Scientist: How does an antibody grip a surface where prolines, alanines and leucines lie among exposed aspartates and arginines? That is the problem posed by this site on UPF0235 protein KDK06_03800, from a Gammaproteobacteria bacterium.

The target sequence is: MSWYNWQGADLLLTIHARPNARQAGIDGLHGAALAVRVAAPARDNRANVALCETLADAFAVPRRQVVLERGHGGRDKRLRVIAPPALPDWFLALGGTPPD

The starting antibody Fv is: VH: QVQLVQSGAEVKKPGASVKVSCKASGYLLYAYITSWVRQAPGQGIEWMGWIIPMRGKTNYAQKVQGRVTMTTDRSTSTAYMDLRSLRSDDTAVYYCAREEFYDPSFLGGTPYKDVWGQGTTVTVSS VL: DVVMTQSPLSLPVTLGQPASISCRSSQSLVDENGKILLNWFQQRPGQSPRRLIYKASNRLSGVPDRFSGSGSGTDFTLKISRVEAEDVGFYYCMQDLQPPYTFGGGTKVEIK

The two are predicted to dock like this:
């Protein structure tokens, strides 16, 4: 299972969230997931909001184009980035590729 | 390293077309937005448009809408700007640039590097 | 279109002295995420433009800390705390909130 997957123009990400971090950031891959530090408490709503904000910034999309689809109550999450116009350097460095 | 190299200077007559190339090296052109701007002699910078290769979308400034086509060739890693029906006021230096987004949340990541072509002088004269 | 108005158009400065450039937008540059989509560019004589500041106040890597950006809403300022000889050239603000992306008219910084 891959840490990312394209569904048309949309990027689906498998996320392992690490809440209560001092700073938000991308930790690279953890197994089949992208490890993401979240600078928010582990309360479901706050960590989820911070995660979506972090990825919206990373992909240069409005926050409404980042949708948490699964895993609202846990650390393992499925997240959609709707039609990103570009891919961040870390995505490519981790072996991600653009859609066909 | 990461760079954009543009085609050479062009001299054109009014009514002609010009196609400026912008070859990317050191990065995956398809994964980034490429913008085109121009600067007439002694003037400021005018944005002409951008292309999003991954989405197959373009956006052109109103002043050039209908006369400009921006494309990319993924196999040659080259962006193109084709400006038609040239007029003397199209005389300018044309630049391509990689649009960037900044992600301070990526710890240990490389900060945004500004990537611009060297410019292509297009002179339109009778 | 978002109109960007810069002042002054020409800014002669003594070496080592501060410089301040103003930019005003015809509408707020705050996006739906609360980010301010205002950039500052430098263009040295004979060179391509170079971005100095993004999101109003963030310096790009390699930009000296004597450059700082500030402002919110529609009013923005680029400051150079101590002008050096290499700072000669044109400076432009630019909004990337919405296409068409638009630049200010430019400010020429020169040593007097």
């Amino acid at each position: 299972m891959s840490w990312y997957n394209w569904q048309g123009a949309d990027l689906l990400l498998t996320i392992h969230a690490r809440p209560n971090a001092r700073q938000a950031g991308i930790d690279g891959l953890h197994g089949a997931a992208l490890a993401v530090r979240v600078a928010a408490p582990a309360r479901d709503n706050r960590a989820n909001v911070a995660l979506c904000e972090t990825l919206a910034d990373a992909f240069a999309v409005p926050r409404r184009q980042v949708v948490l689809e699964r895993g609202h109550g846990g650390r393992d999450k499925r997240l959609r980035v709707i039609a990103p116009p570009a891919l961040p350097d870390w995505f490519l460095a981790l072996g991600g590729t653009p859609p066909d | 390293q990461v760079q954009l190299v543009q085609s050479g200077a062009e001299v054109k007559k009014p009514g002609a077309s010009v196609k400026v190339s912008c070859k990317a090296s050191g990065y995956l052109l398809y994964a980034y937005i490429t913008s085109w701007v121009r600067q007439a002699p002694g003037q400021g910078i005018e944005w002409m448009g951008w292309i999003i290769p991954m989405r197959g979308k373009t956006n052109y400034a109103q002043k050039v809408q209908g006369r400009v086509t921006m494309t990319t060739d993924r196999s040659t890693s080259t962006a193109y700007m084709d400006l038609r029906s040239l007029r003397s006021d199209d005389t300018a230096v044309y630049y391509c640039a990689r649009e960037e987004f900044y992600d301070p949340s990526f710890l240990g990541g490389t900060p945004y590097k500004d990537v611009w072509g060297q410019g292509t002088t297009v002179t339109v004269s009778s | 279109d978002v109109v960007m108005t810069q002042s002054p158009l020409s800014l002669p400065v003594t070496l080592g002295q501060p410089a301040s450039i103003s930019c005003r937008s015809s509408q707020s540059l705050v996006d739906e995420n609360g980010k301010i989509l205002l950039n500052w560019f430098q263009q040295r004589p004979g060179q391509s433009p170079r971005r100095l500041i993004y999101k109003a106040s963030n310096r790009l890597s390699g930009v000296p800390d004597r450059f700082s950006g500030s402002g919110s809403g529609t009013d923005f300022t680029l400051k150079i705390s101590r002008v050096e000889a290499e700072d000669v050239g044109f400076y432009y603000c630019m909004q990337d909130l919405q296409p068409p992306y638009t630049f200010g008219g430019g400010t020429k910084v020169e040593i007097k």

Colleague: It has to cover nonpolar patches without stranding charges. Every structure and outcome here is computed, with no experiment behind it. Numbering runs sequentially along each chain; antibody residues are marked heavy or light, and the others are the target's.

Scientist: The first step is heavy Arg55→Leu/Phe101→Asp. Heavy Arg55, in CDR-H2, rests on target Ala83, and heavy Phe101, in CDR-H3, covers Ala60, Ala86, Leu87 and Pro88. What happens?

Colleague: It ranks far worse, with no reliable pose. A carboxylate is probably costly to bury in that nonpolar patch, though either mutation could be responsible.

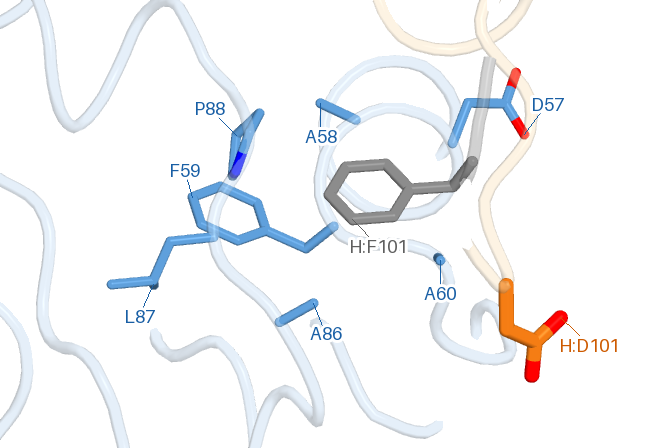
Heavy Phe101→Asp, overlaid on the earlier pose near target Ala60 and Leu87, with the old side chain gray, the new one orange and target residues blue. Here and below, any dashes link polar atoms that lie close in one sampled model; the text counts only contacts that most of the models share.

Scientist: What about heavy Ala31→Met/light Asn33→Phe? The CDR-H1 alanine touches target Leu87 and Leu92, with a backbone hydrogen bond to Leu87. The CDR-L1 asparagine bonds to the backbone of Arg63.

Colleague: Predicted affinity falls sharply, and the complex cannot be placed with confidence. Both replacements are bulkier and may crowd close backbone contacts.

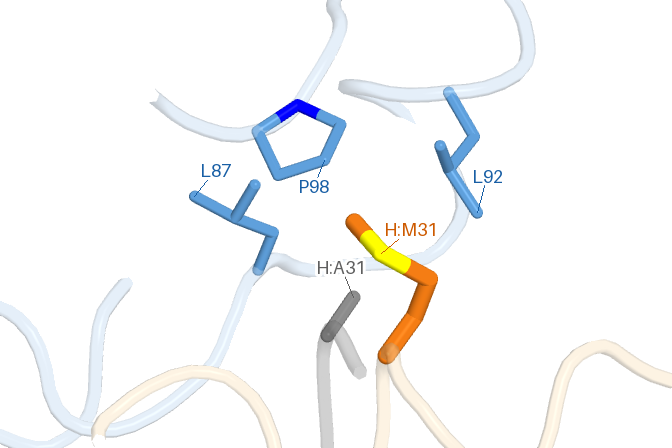
Heavy Ala31→Met with target Leu87, Leu92 and Pro98.

Scientist: Next is heavy Leu28→Ser/light Lys35→Phe. The leucine lies against target Pro98, and the lysine forms a salt bridge with Asp57.

Colleague: This is a far poorer predicted binder. Heavy Ser28 makes no lasting contact, and light Phe35 meets Asp57 without answering its charge. Light Lys55 takes over the salt bridge and heavy Asp103 bonds to Trp90, but that apparently cannot offset the losses, which include heavy Phe106's contact with Ile26.

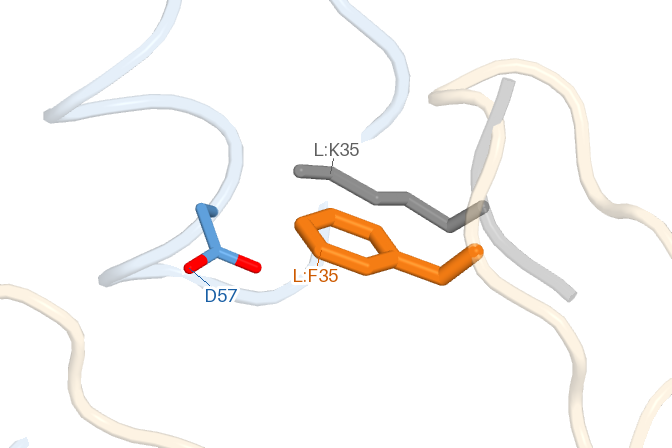
Light Lys35→Phe with target Asp57.

Scientist: And heavy Ile52→Leu/light Glu32→Leu? The isoleucine sits on target Pro85, while the glutamate touches Pro62 and pairs with Arg64.

Colleague: The pair is predicted to be very damaging, leaving no trustworthy pose. Leucine cannot pair with arginine, which is a plausible cause, although the altered shape against Pro85 may also matter.

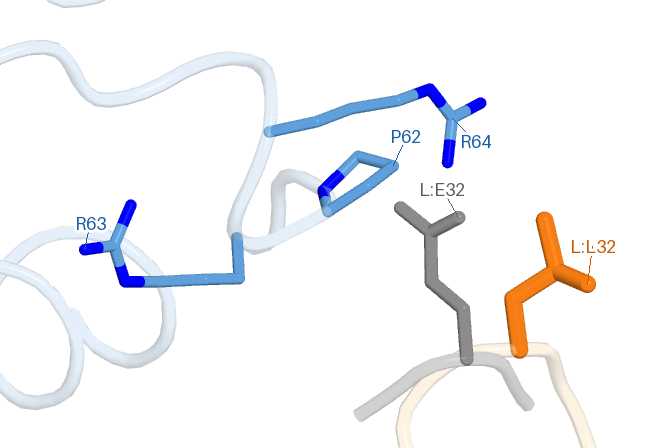
Light Glu32→Leu with target Pro62, Arg63 and Arg64.

Scientist: Take heavy Ile33→Phe/Ser105→Asn. The isoleucine also contacts target Pro85, and the serine only grazes Ala24, Gly25 and Ile26.

Colleague: It ranks much worse. Heavy Phe33 reaches Pro85 and Ala86, and heavy Asn105 brushes Gln23. Those contacts don't explain the drop; perhaps the ring is too large for its place.

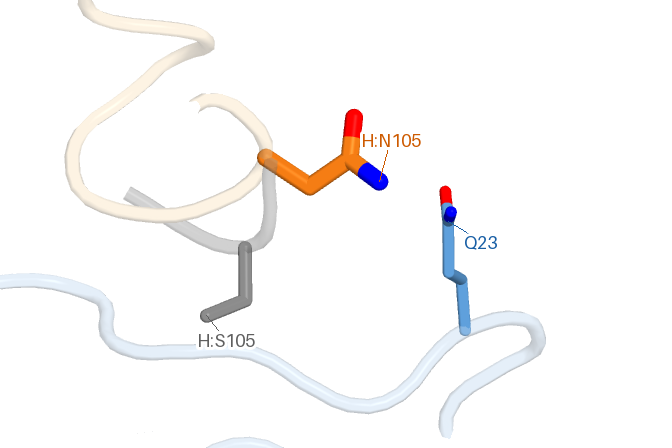
Heavy Ser105→Asn near target Gln23, with the old binder overlaid on the new pose.

Scientist: How does heavy Arg55→Pro/Tyr102→Asn fare? The arginine touches target Ala83, and the tyrosine skims Asp57.

Colleague: It is predicted to weaken binding greatly, and no dependable pose emerges. Proline may distort CDR-H2, or the tyrosine's ring may be needed to support CDR-H3.

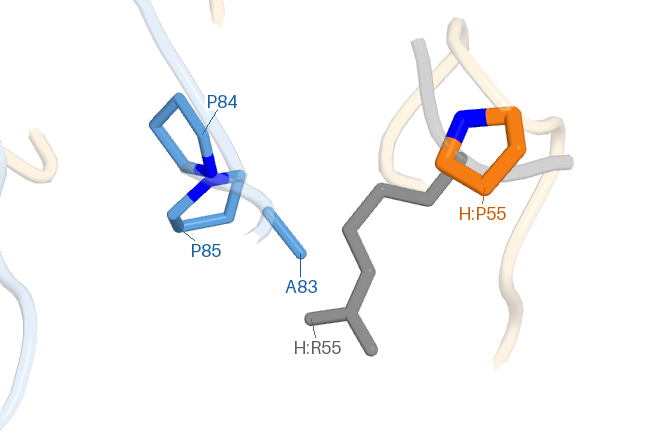
Heavy Arg55→Pro, overlaid on the earlier pose near target Ala83, Pro84 and Pro85.

Scientist: Now consider heavy Ile52→Val/Leu107→Phe. The isoleucine meets target Pro85, and the leucine hardly reaches Ile26.

Colleague: That is predicted to be tolerated, with no gain, so the starting design stays. Heavy Val52 keeps Pro85, and heavy Phe107 lies against Ile26 and Trp90. Heavy Phe106 loses Trp90, however, so the new ring may just take over its neighbour's job.

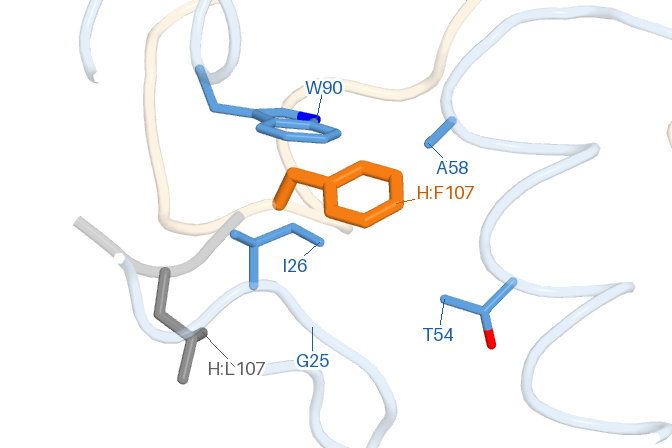
Heavy Leu107→Phe near target Ile26 and Trp90, with the old binder overlaid on the new pose.

Scientist: What of heavy Phe106→Tyr/light Asp96→Asn? The phenylalanine lies against target Ile26 and Trp90. The aspartate, in CDR-L3, has no regular partner on the target.

Colleague: Predicted affinity rises, making this the best design so far, and both mutations carry forward. Heavy Tyr106 keeps the same partners, and light Asn96 stays out of contact. The contacts don't account for the gain, which might come from the added hydroxyl or the removed charge.

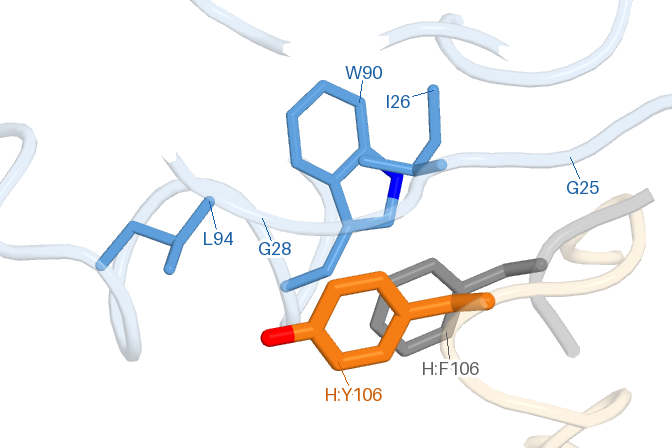
Heavy Phe106→Tyr with target Ile26, Trp90 and Leu94.

Scientist: On that design, what does heavy Tyr102→Phe/Leu107→Ile do? The tyrosine has no consistent target contact here, and the leucine grazes Ile26 and Arg37.

Colleague: The ranking hardly moves, and neither is kept. Neither new side chain holds on to the target, so these conservative swaps probably have little to disturb.

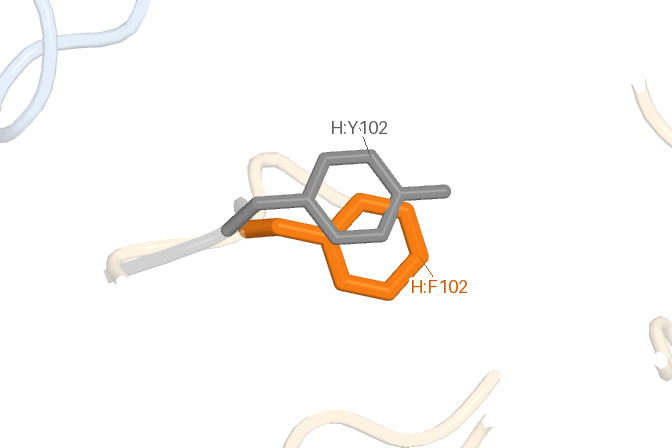
Heavy Tyr102→Phe, with no target residue close enough to draw.

Scientist: Then comes heavy Arg55→Trp/Tyr106→Lys, replacing the residues against target Ala83 and against Ile26 and Trp90.

Colleague: It is an equally good predicted binder, and is not adopted. Heavy Trp55 spreads over Trp6, Ala9, Ala83, Pro84 and Pro99 and bonds to Pro84's backbone, while heavy Lys106 merely brushes Ala24. Heavy Tyr102 replaces heavy Tyr32 in bonding to Asp89. Gains at one edge may balance losses at the other.

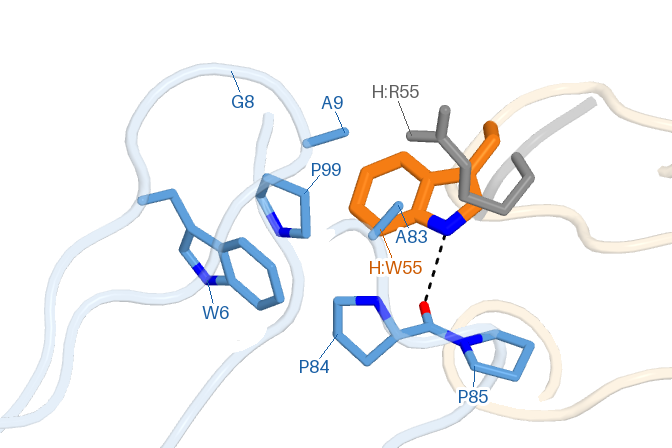
Heavy Arg55→Trp with target Trp6, Ala83, Pro84 and Pro99.

Scientist: And heavy Met54→Val/Tyr106→Val? The methionine spans target Ala86, Leu87 and Pro98, and the tyrosine covers Ile26 and Trp90.

Colleague: Predicted affinity falls steeply, and the pose becomes uncertain. Since a design without the ring at heavy 106 has just held its rank, I suspect the loss of methionine's reach, though a branched valine could also upset CDR-H3.

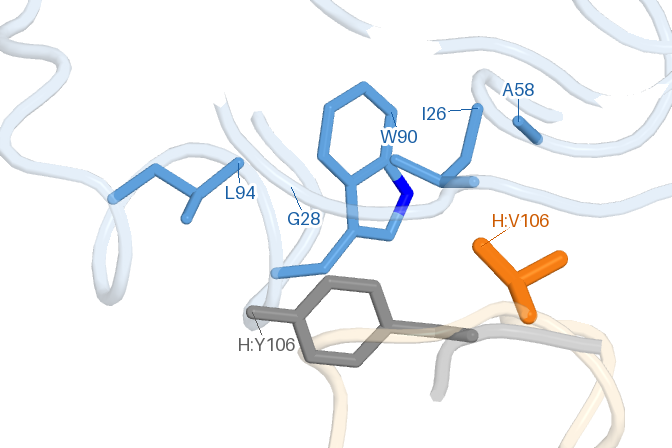
Heavy Tyr106→Val with target Ile26, Trp90 and Leu94.

Scientist: Suppose we take heavy Ser105→Asn/Tyr106→Phe. The serine skims target Ala24 and Gly25, and the tyrosine again starts on Ile26 and Trp90.

Colleague: It ranks about level, so the best design so far stands. Heavy Asn105 hydrogen-bonds to Gln23, Arg37 and, through its backbone, Ile26. Heavy Phe106 touches Ile26, Trp90 and Leu94. The new bonds may only repay the cost of shedding water. With asparagine accommodated here, heavy Ile33→Phe looks the likelier cause of the earlier drop.

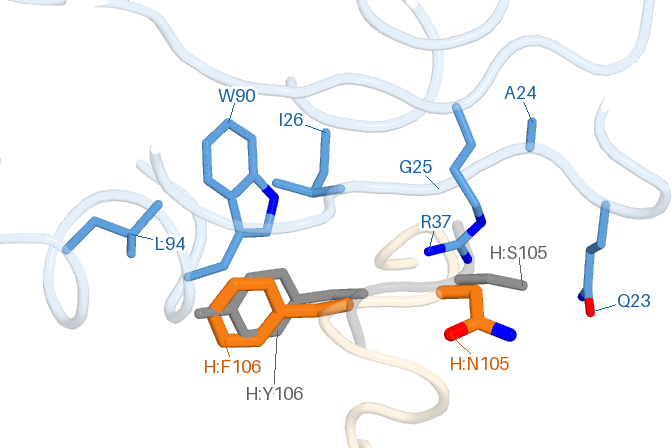
Heavy Ser105→Asn/Tyr106→Phe with target Gln23, Ile26, Arg37 and Trp90.

Scientist: What about heavy Tyr106→Lys/light Asn33→Ser? Besides the tyrosine's contacts with target Ile26 and Trp90, the asparagine bonds to the backbone of Val61 and Arg63.

Colleague: The pair is predicted to be tolerated, but is not carried forward. The pose shifts, heavy Lys106 forms a salt bridge with Asp57, light Ser33 loses hold and light Glu32 leaves Pro62. The new charge pair may compensate.

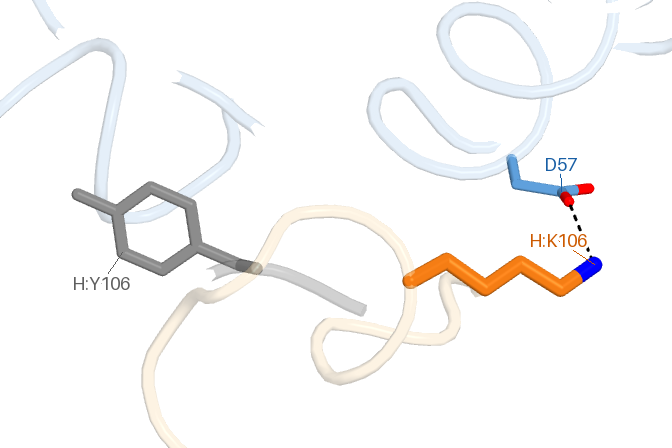
Heavy Tyr106→Lys near target Asp57, with the old binder overlaid on the new pose.

Scientist: The next step is heavy Tyr32→His/Asp103→Glu. The tyrosine bonds to target Asp89 and touches Leu92, and the aspartate just reaches Ala58.

Colleague: This is predicted to strengthen binding, and becomes the best design so far. Heavy His32 keeps the Asp89 bond, and heavy Glu103 still only grazes Ala58. Heavy Arg98 gains a salt bridge with Asp89, and Leu92 now meets heavy Leu28 instead of heavy 31 and 32. The smaller ring may make room for this, but neither mutation is tested alone.

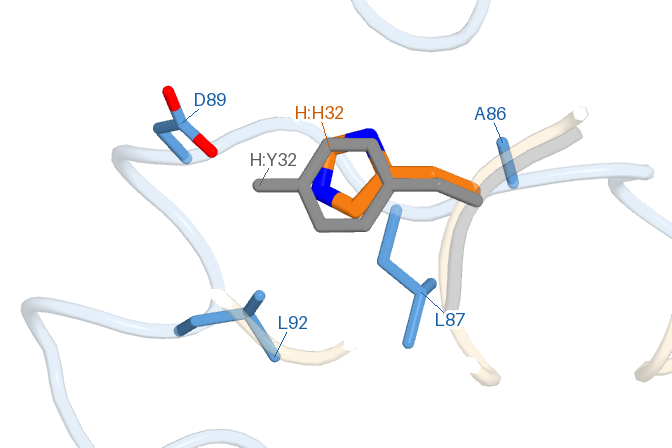
Heavy Tyr32→His with target Leu87, Asp89 and Leu92.

Scientist: From there, how does heavy Arg55→Asn/light Lys35→Ser do? These residues meet target Ala83 and Asp57 respectively.

Colleague: It ranks worse. Both shorter side chains lose touch with the target, and heavy Met54 trades Pro99 for Pro85. Both replacements of light Lys35 accompany a decline, which suggests its salt bridge matters, though each comes with another mutation.

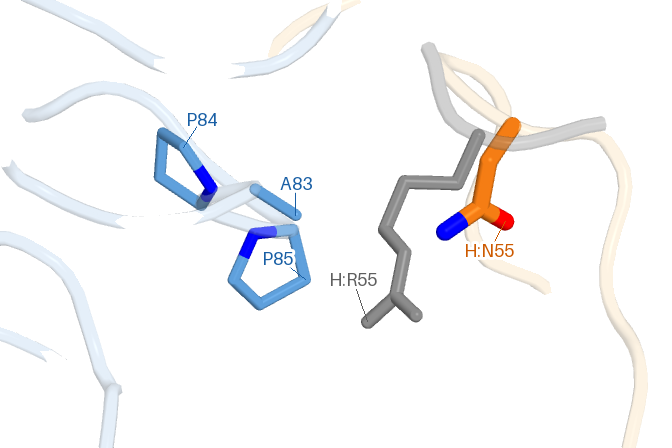
Heavy Arg55→Asn with target Ala83, Pro84 and Pro85.

Scientist: And heavy Tyr30→Val/Pro104→Trp? The tyrosine lies on target Pro98, and the proline has no settled contact.

Colleague: That gives a poorer predicted binder. Heavy Val30 scarcely reaches Pro98, and heavy Trp104 only brushes Asp57 and Trp90. Heavy Met54 moves from Pro98 and Pro99 to Trp6 and Pro85, and heavy His32 loses Asp89. A looser hold on the target's proline-rich tail may contribute, as may a less rigid CDR-H3.

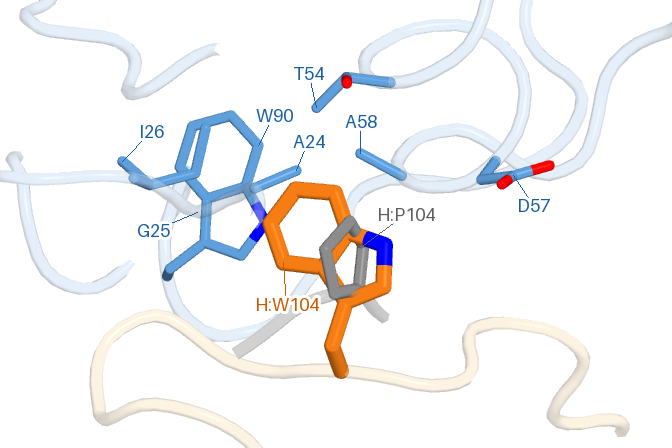
Heavy Pro104→Trp with target Asp57 and Trp90.

Scientist: What follows from heavy Leu28→Ile/Ser105→Val? The leucine contacts target Leu92 and Pro98, and the serine skims Ala24.

Colleague: Predicted affinity is essentially unchanged, and neither is retained. Heavy Ile28 keeps both partners, so a similar nonpolar shape seems sufficient. Heavy Val105 settles against Ile26 with a backbone hydrogen bond, to no evident benefit.

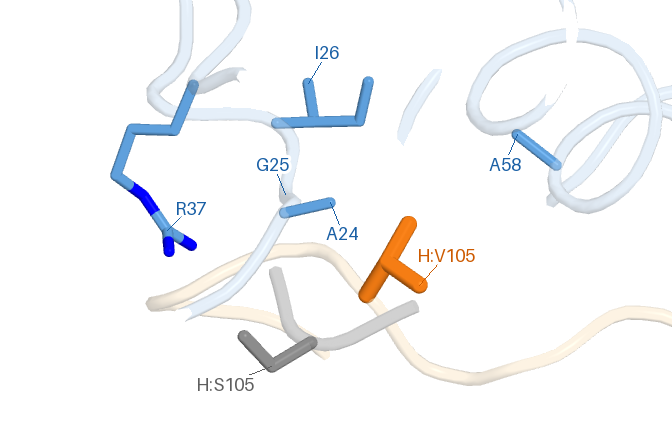
Heavy Ser105→Val with target Ala24, Gly25 and Ile26.

Scientist: How about heavy Phe101→Asn/Ser105→Pro? The phenylalanine now rests on target Ala60, and the serine is still just within reach of Ala24.

Colleague: It ranks about the same and is not kept. Heavy Asn101 lightly touches Ala60, Ala86, Leu87 and Pro88, and heavy Pro105 grazes Ala24. The ring seems dispensable here, so the earlier drop with aspartate may reflect its charge or the accompanying heavy Arg55→Leu.

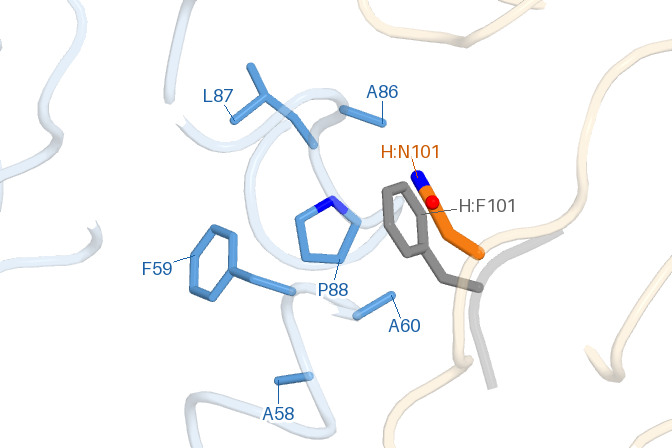
Heavy Phe101→Asn with target Ala60, Ala86, Leu87 and Pro88.

Scientist: Which design is best overall?

Colleague: The one carrying heavy Tyr32→His/Asp103→Glu/Phe106→Tyr and light Asp96→Asn. It ranks far better than the start, with a confidently predicted interface.

Its sequence is: VH: QVQLVQSGAEVKKPGASVKVSCKASGYLLYAHITSWVRQAPGQGIEWMGWIIPMRGKTNYAQKVQGRVTMTTDRSTSTAYMDLRSLRSDDTAVYYCAREEFYEPSYLGGTPYKDVWGQGTTVTVSS VL: DVVMTQSPLSLPVTLGQPASISCRSSQSLVDENGKILLNWFQQRPGQSPRRLIYKASNRLSGVPDRFSGSGSGTDFTLKISRVEAEDVGFYYCMQNLQPPYTFGGGTKVEIK

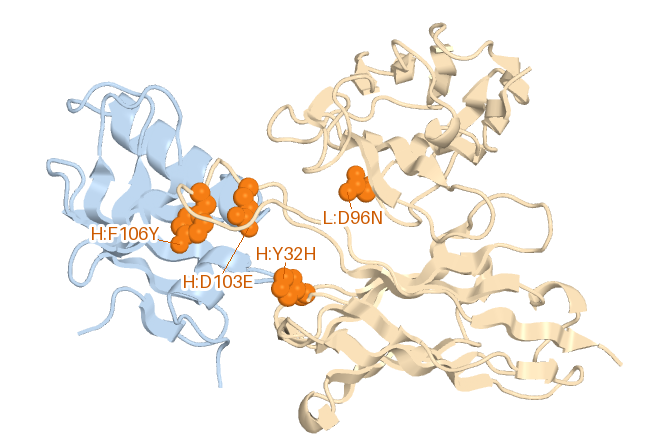
The final complex, with the target pale blue, the binder pale orange and side chains that differ from the start as orange spheres.

Scientist: So what does this target want from a binder?

Colleague: The predictions favor nonpolar cover for its proline-rich stretches: leucine or isoleucine at heavy 28 and tyrosine at heavy 30 against Pro98, modest branched side chains at heavy 33 and 52 against Pro85, and a long methionine at heavy 54. Small heavy Ala31 sits where the backbone bonds to Leu87.

They also favor partners for its charges: heavy His32 and Arg98 for Asp89, light Lys35 for Asp57, and light Glu32 for Arg64. An aromatic ring at heavy 106 suits Ile26 and Trp90, though lysine can serve alongside other changes. Heavy 55 accommodates arginine or tryptophan, and heavy 105 and 107 are fairly permissive.

With the caution that every mutation comes paired, the predictions argue against removing those salt bridges, adding bulk at heavy 31 or 33 or light 33, shortening heavy 30, 54 or 55, and placing an acid at heavy 101. Extra contacts alone are no guarantee of higher predicted affinity.